Biochemist: The target is a polymer-forming cytoskeletal protein from Eubacteriales: MEEEKKQQTEYEEPVQEETAEEEKNHEGVLPIDETGVIAANTKVTGDIVTRGHLMIYGEVEGNVTAAGNITATGRISGDIACSNLKLTGCQLKSNLTVKENILMDADSKVEGRIFCSVLSADGTIKGNIEATSEVQIHSSASITGGIRTKSISVDAGAQLLGSMQVVR

The starting minibinder has 71 residues: MINIELEFEFPVRMTIITPSGEKYEFIVNNEEELEKFKEALKKHSGEGVSLRFTPEEEGSTNISPKKAKLN

Predicted starting complex, target first:
Amino acid sequence: MEEEKKQQTEYEEPVQEETAEEEKNHEGVLPIDETGVIAANTKVTGDIVTRGHLMIYGEVEGNVTAAGNITATGRISGDIACSNLKLTGCQLKSNLTVKENILMDADSKVEGRIFCSVLSADGTIKGNIEATSEVQIHSSASITGGIRTKSISVDAGAQLLGSMQVVR
Amino acid sequence: MINIELEFEFPVRMTIITPSGEKYEFIVNNEEELEKFKEALKKHSGEGVSLRFTPEEEGSTNISPKKAKLN
Repeated sequence: MEEEKKQQTEYEEPVQEETAEEEKNHEGVLPIDETGVIAANTKVTGDIVTRGHLMIYGEVEGNVTAAGNITATGRISGDIACSNLKLTGCQLKSNLTVKENILMDADSKVEGRIFCSVLSADGTIKGNIEATSEVQIHSSASITGGIRTKSISVDAGAQLLGSMQVVR
Repeated sequence: MINIELEFEFPVRMTIITPSGEKYEFIVNNEEELEKFKEALKKHSGEGVSLRFTPEEEGSTNISPKKAKLN
């Protein structure tokens, strides 16, 4: 009578690799995995590499590579690679390679090349921009350099100096 | 100040939107039509207009840029 206990507990659920569980292996409903934090009174000299997300409030001199998203409000000098980038009052001397979206507020400044899918810009950019889908230039934006993208919108008040290529 | 050099893979839909919400749409198929758009944009210089540039599907017609106050 005791032998069945082991069987029923183990065998029923090997099929948990079943579709429903695998289909629900979407990370969209999970909490943020691991998030690193660079505090405002902290300066990092050197490269930062993480498989997770980053919140950067301090200063970084070096390249930053995250598999996930980066939110930054400090100052960064060096190249940045990540999935999504959000800049709030952030000063970058950086070449940006972002898989998906860059969102920057009116108080942010980027000096360097930008590669992304969608750029929503409300601050200052000096350098060339390549967005595979769209560039949205809002009223407080000031952009100097070339823009290459499929679709572009420019709100009244924006300042643009340079070139713009709309490609298919 | 908008000082832009434009380079496009035609056709492209170009829209000027005034502060009052009026829209002037141009389906630009070649360089000659691009120059007409640039002239229209100059007529709105200083007016605080918004601009949209999107790809246009092949086979679209120039069905009335609402226009044509610019023309």

Which site are we looking at?

Structural biologist: The target's C-terminal stretch, Lys150 to Arg168, which includes strands at Ser151–Val154, Gln159–Leu161 and Ser163–Val166. The starting binder has no reliable placement on the target. All structures here, and all verdicts on binding, are computed rather than measured.

Biochemist: What comes of changing the binder's isoleucine 2 to arginine, isoleucine 4 to tyrosine and glutamate 5 to arginine?

Structural biologist: These first-strand residues have no dependable contacts to begin with. Computed binding stays level, and the binder remains unplaced, so we keep the start as the parent sequence.

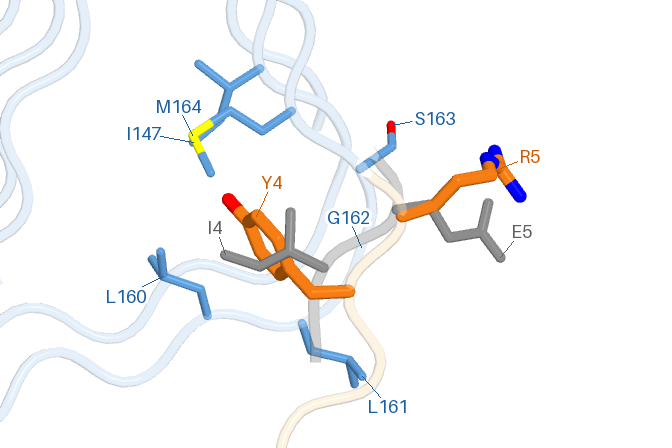
Isoleucine 4 to tyrosine and glutamate 5 to arginine near target Leu160–Met164, with old side chains gray, new ones orange and target residues blue. In every panel, a dashed line is a polar contact in that particular model; the text follows the consensus of the predictions, so the two can differ.

Biochemist: And phenylalanine 53 to glutamine?

Structural biologist: Phe53, in the binder's fourth strand, has no established partner. The substitution is predicted to diminish binding. Placement stays uncertain, so contacts cannot say why, though losing an aromatic ring could weaken hydrophobic packing.

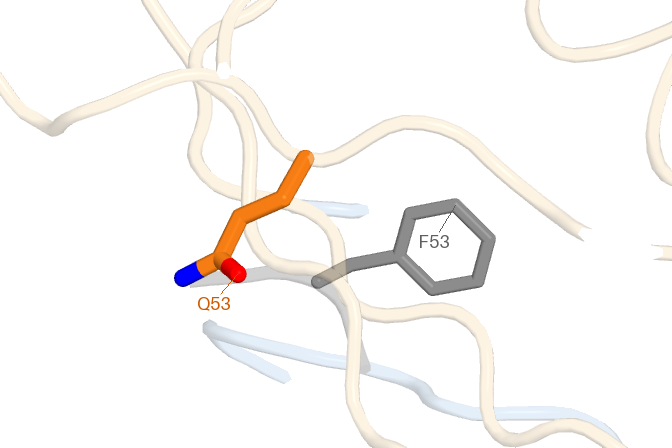
Phenylalanine 53 to glutamine, with the old binder overlaid on the new pose and no target residue near enough to draw.

Biochemist: Glutamate 57 to methionine?

Structural biologist: This loop residue has no known contact either. Predicted binding is essentially unchanged. Met57 grazes the target's Arg168, apparently too lightly to matter.

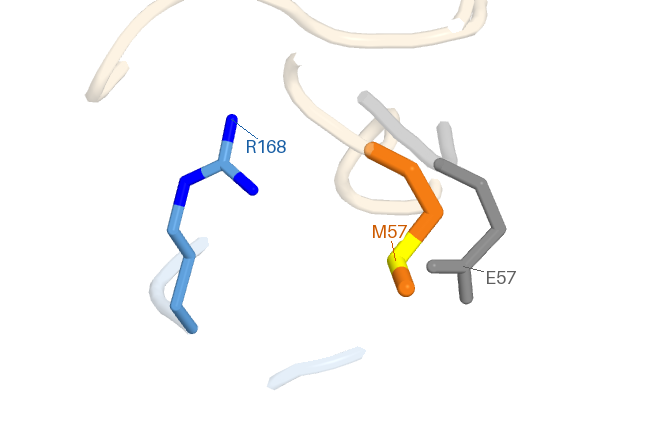
Glutamate 57 to methionine beside target Arg168.

Biochemist: What about leucine 51 to glutamine, phenylalanine 53 to tryptophan and proline 55 to tyrosine?

Structural biologist: All lie in the fourth strand, without defined contacts. The design comes out behind in the prediction. It has no trustworthy pose, and I cannot single out a cause.

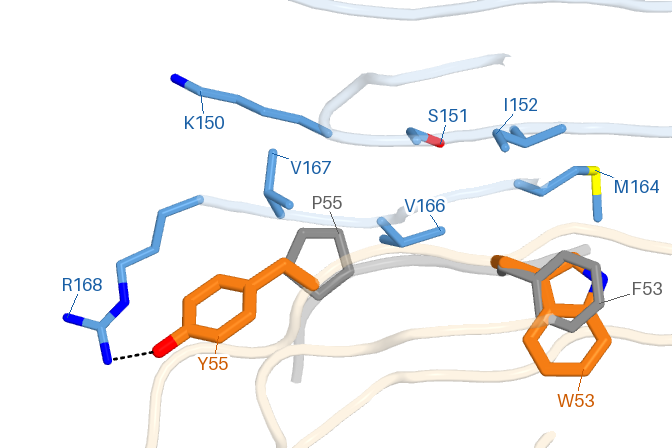
Phenylalanine 53 to tryptophan and proline 55 to tyrosine near target Ile152, Met164 and Val166.

Biochemist: Leucine 6 to isoleucine, phenylalanine 8 to glutamate and leucine 51 to phenylalanine?

Structural biologist: These span the first and fourth strands, again without settled partners. Computed binding goes down, and the binder is still unplaced. Putting a charge where a hydrophobic ring sat may be costly, but that is only a guess.

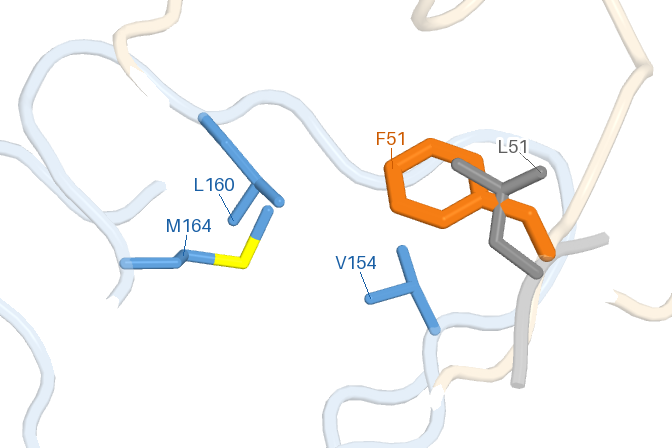
Leucine 51 to phenylalanine near target Val154, Leu160 and Met164.

Biochemist: Glutamate 5 to phenylalanine, glutamate 7 to leucine and glutamate 56 to asparagine?

Structural biologist: None of these strand glutamates has a reliable contact. The design ties with the parent sequence in the prediction. Removing their negative charges produces no convincing pose.

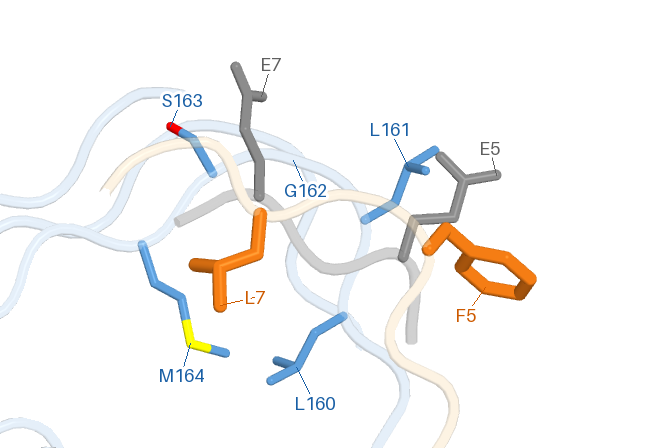
Glutamate 5 to phenylalanine and glutamate 7 to leucine near target Leu160–Met164, with the old binder overlaid on the new pose.

Biochemist: Isoleucine 4 to serine, on its own?

Structural biologist: Ile4 has no defined partner. This substitution is predicted to boost binding greatly, and the design becomes the parent sequence. Ser4 hydrogen-bonds to the target backbone at Leu160 and Gly162 and rests against Ser163, while the binder's first strand pairs with that stretch, backbone to backbone. A small side chain probably lets the strands approach in a way that isoleucine, or the earlier tyrosine, does not.

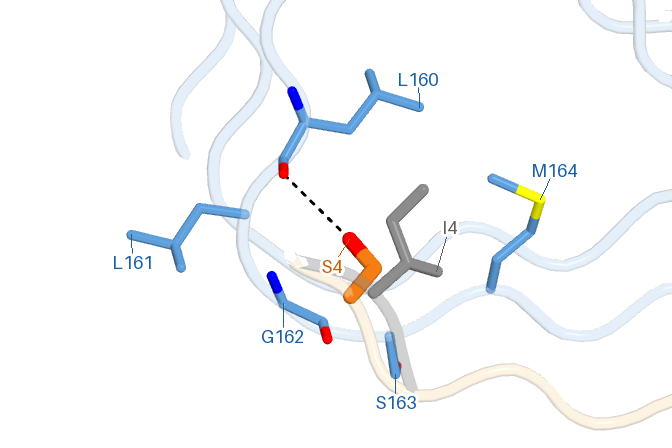
Isoleucine 4 to serine alongside target Leu160, Gly162 and Ser163.

Biochemist: From there, asparagine 3 to glutamate, serine 4 to alanine and phenylalanine 10 to tyrosine?

Structural biologist: Asn3 pairs through its backbone with the target's Leu160 and Gly162 and leans on Leu161. Ser4 makes the contacts just described, and Phe10, in a loop, brushes Arg168. Computed binding goes up, and all three substitutions carry forward.

Glu3 keeps the pairing without the Leu161 contact, Ala4 still meets Ser163, and Tyr10 only skims Arg168. The binder's Ser50 also gains contact with Asp155. No single substitution can take the credit, but the serine hydroxyl is dispensable here, suggesting that small size is what counts at position 4.

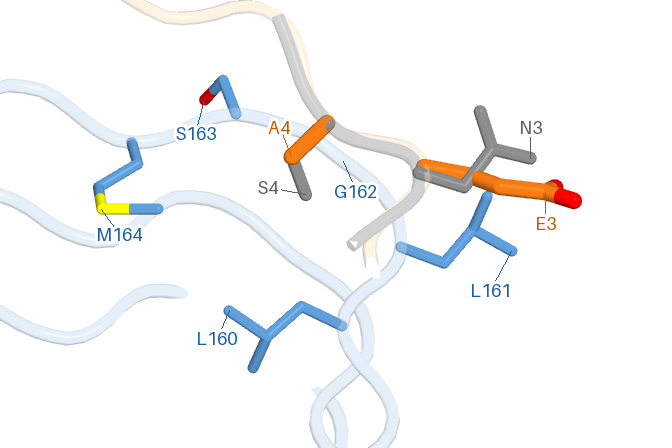
Serine 4 to alanine and asparagine 3 to glutamate along target Leu160–Met164.

Biochemist: Glutamate 5 to aspartate, glutamate 56 to alanine and proline 65 to glycine?

Structural biologist: Glu5 pairs with the target backbone at Gly162 and Met164, the backbone of Glu56 hydrogen-bonds to Arg168, and Pro65 sits in a loop with no lasting contact. The design comes out ahead in the prediction and is the new parent sequence. Asp5 and Ala56 keep those bonds, Gly65 stays unengaged, and the binder's Arg52 loses a salt bridge to Asp155. The contacts do not explain the gain.

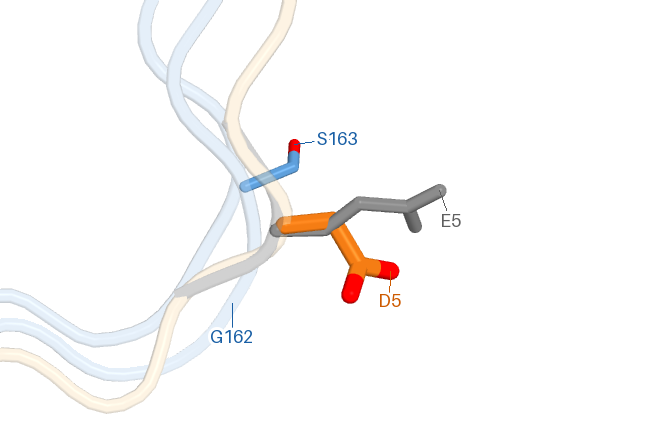
Glutamate 5 to aspartate beside target Gly162 and Ser163.

Biochemist: Tyrosine 10 to phenylalanine, serine 50 to methionine and leucine 51 to glutamate?

Structural biologist: Tyr10 grazes the target's Arg168, Ser50 sits against Asp155 and hydrogen-bonds to the Ala156 backbone, and Leu51 pairs with Val154. Computed binding goes down sharply.

Phe10 still brushes Arg168 and Glu51 still pairs, but Met50 loses the hydrogen bond. Elsewhere in the binder, Arg52 and Thr54 pick up Ser151, Pro55 gains Val166 as Phe53 loses it, and Glu9 stops packing against Arg168. The lost bond or a charge beside hydrophobic Val154 could be responsible.

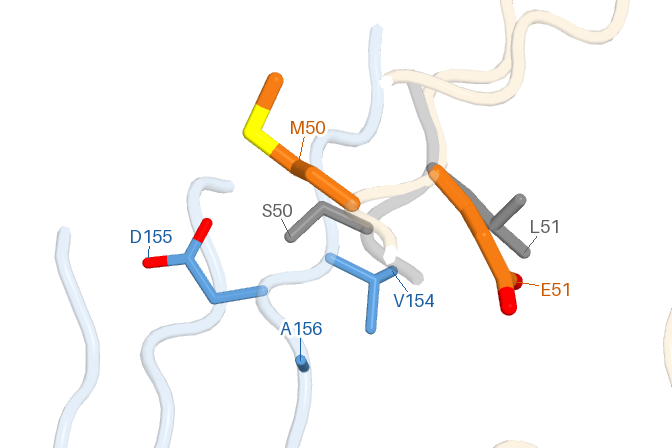
Serine 50 to methionine and leucine 51 to glutamate against target Val154, Asp155 and Ala156.

Biochemist: Glycine 46 to serine?

Structural biologist: Gly46 is a loop residue with no persistent target contact. Computed binding holds steady, so the parent sequence stays. Ser46 is equally uninvolved, though the binder's Arg52 regains its salt bridge to Asp155. That bridge seems to count for little.

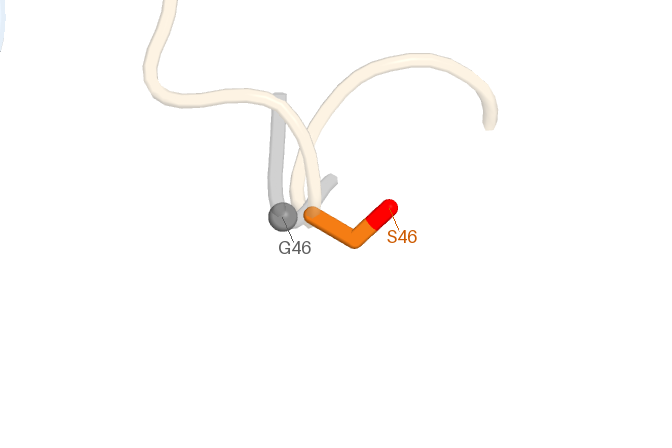
Glycine 46 to serine, with no target residue near enough to draw.

Biochemist: Leucine 6 to methionine, threonine 15 to leucine and threonine 61 to glutamate?

Structural biologist: Leu6 lies against the target's Met164. Thr15, in the second strand, and Thr61, in a loop, make no stable contact. The prediction is a draw. Met6 keeps the hydrophobic contact, and the other two remain off the interface.

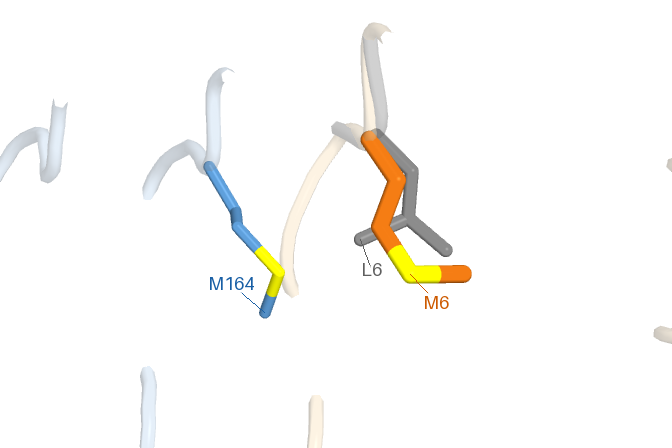
Leucine 6 to methionine against target Met164.

Biochemist: Isoleucine 2 to leucine, threonine 18 to leucine and serine 60 to alanine?

Structural biologist: Ile2 packs against the target's Leu160, while second-strand Thr18 and loop residue Ser60 have no regular partner. Together they are predicted to diminish binding. Leu2 still reaches Leu160 and the others gain nothing, so the contacts offer no explanation. Isoleucine and threonine are beta-branched and favor strands, which might matter.

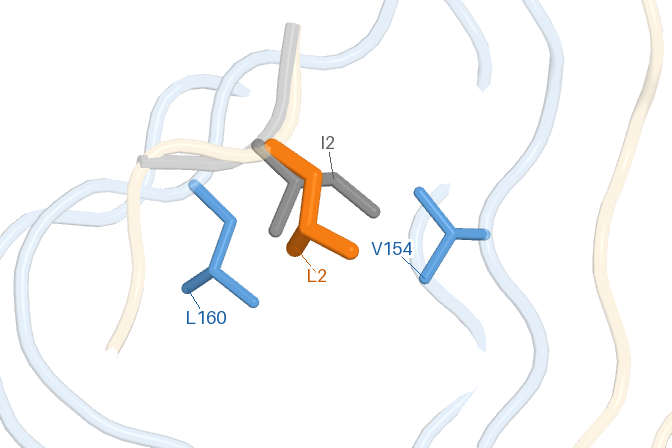
Isoleucine 2 to leucine near target Val154 and Leu160.

Biochemist: Phenylalanine 8 to tryptophan?

Structural biologist: Phe8 rests on the target's Val166. This design comes out far behind in the prediction. Trp8 touches Met164 as well as Val166, but further along the binder's strand, Met1 loses its backbone bond to Leu160, Glu3 its bond to Gly162, and Ala4 its contact with Ser163. The larger ring probably pries the strand out of position.

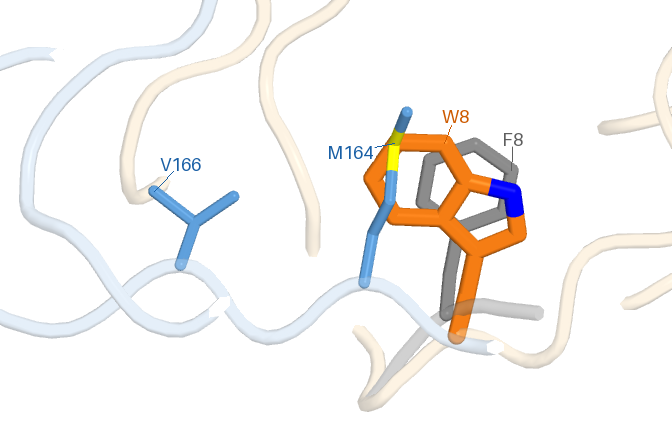
Phenylalanine 8 to tryptophan at target Met164 and Val166, with the old binder overlaid on the new pose.

Biochemist: Leucine 6 to methionine by itself?

Structural biologist: Leu6 contacts the target's Met164, as before. Predicted binding is about the same, and we keep leucine. Met6 makes the same contact, so either flexible hydrophobic side chain seems to fit.

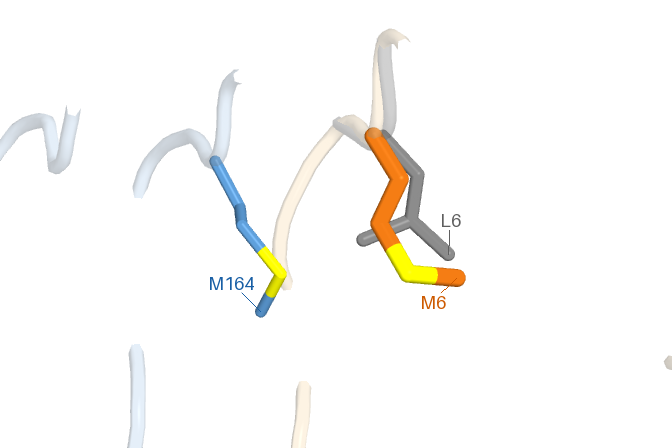
Leucine 6 to methionine alone, beside target Met164.

Biochemist: Glutamate 7 to aspartate?

Structural biologist: Glu7 pairs with the target backbone at Met164 and Val166 and lies along Gln165. Computed binding goes down. Asp7 keeps the Gln165 contact and adds a hydrogen bond there, but loses the backbone bond to Val166, and the binder's Phe53 loses Val166 too. The charge is unchanged, so aspartate's shorter reach or weaker preference for strands may disturb the pairing here.

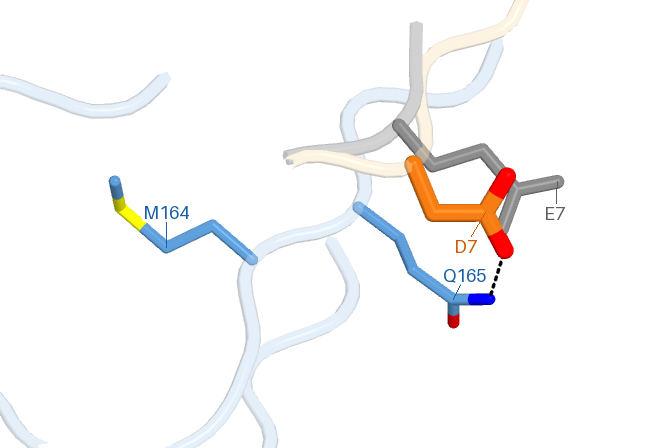
Glutamate 7 to aspartate near target Met164 and Gln165.

Biochemist: Threonine 61 to glutamate alone?

Structural biologist: Thr61 has no sustained contact with the target. Computed binding is much as before. Glu61 finds no partner either, which probably explains the indifference.

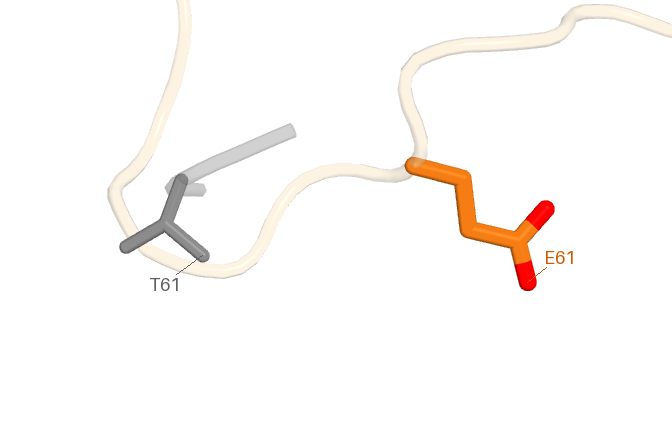
Threonine 61 to glutamate, with the old binder overlaid on the new pose and no target residue near enough to draw.

Biochemist: Leucine 6 to isoleucine, leucine 51 to glutamate and arginine 52 to lysine?

Structural biologist: Leu6 meets the target's Met164, Leu51 pairs with Val154, and Arg52 rests on Ser153. The combination is predicted to diminish binding severely, and the binder no longer has a reliable placement. Both designs with Glu51 fall steeply, which makes that charge a suspect, but it never appears alone, and Ile6 also features in an earlier loss.

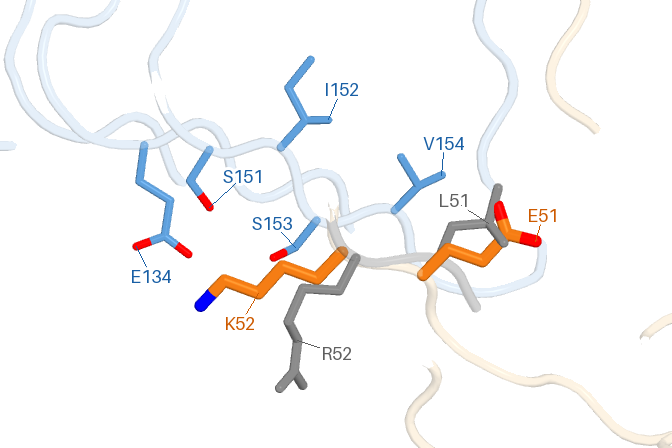
Leucine 51 to glutamate and arginine 52 to lysine near target Glu134 and Ser151–Val154.

Biochemist: Which design is best overall?

Structural biologist: The parent sequence carrying Glu3, Ala4, Asp5, Tyr10, Ala56 and Gly65. It comes out far ahead of the start in the prediction, with a confidently modelled interface: MIEADLEFEYPVRMTIITPSGEKYEFIVNNEEELEKFKEALKKHSGEGVSLRFTPAEEGSTNISGKKAKLN

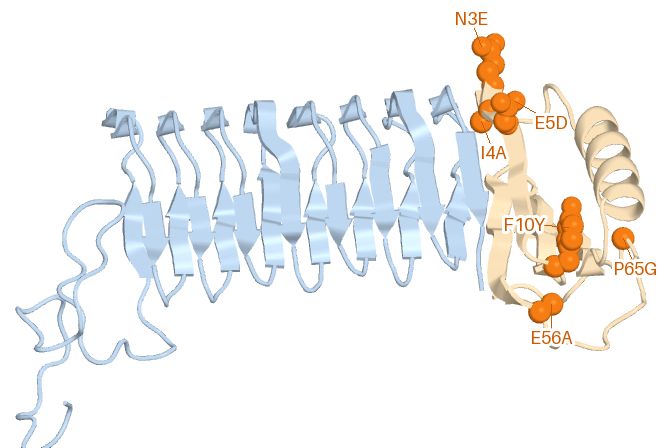
The final complex, with the target pale blue, the binder pale orange and side chains that differ from the start as orange spheres.

Biochemist: So what does this target want from a binder?

Structural biologist: The predictions favor strand pairing along two edges. Binder positions 1, 3, 5, 7 and 9 bond backbone to backbone along the target's Ala158–Val166, while 51 and 53 pair with Val154 and Ile152. Position 4 should be small, serine or alanine, and position 7 does better with glutamate than aspartate.

Hydrophobic side chains supply the packing: Ile2 on the target's Leu160, leucine or methionine at 6 on Met164, Phe8 on Val166, and Phe53 on Ile152, Met164 and Val166. At the margins, the binder's Ser50 bonds to Ala156 and its Glu58 forms a salt bridge with Arg168, while loop positions 46 and 61 tolerate the substitutions tried.

The predictions argue against bulk at 4, tryptophan at 8, glutamine at 53 and, less certainly, replacing Leu51, especially with glutamate. They give no reward for extra side-chain contacts that come at the expense of backbone pairing.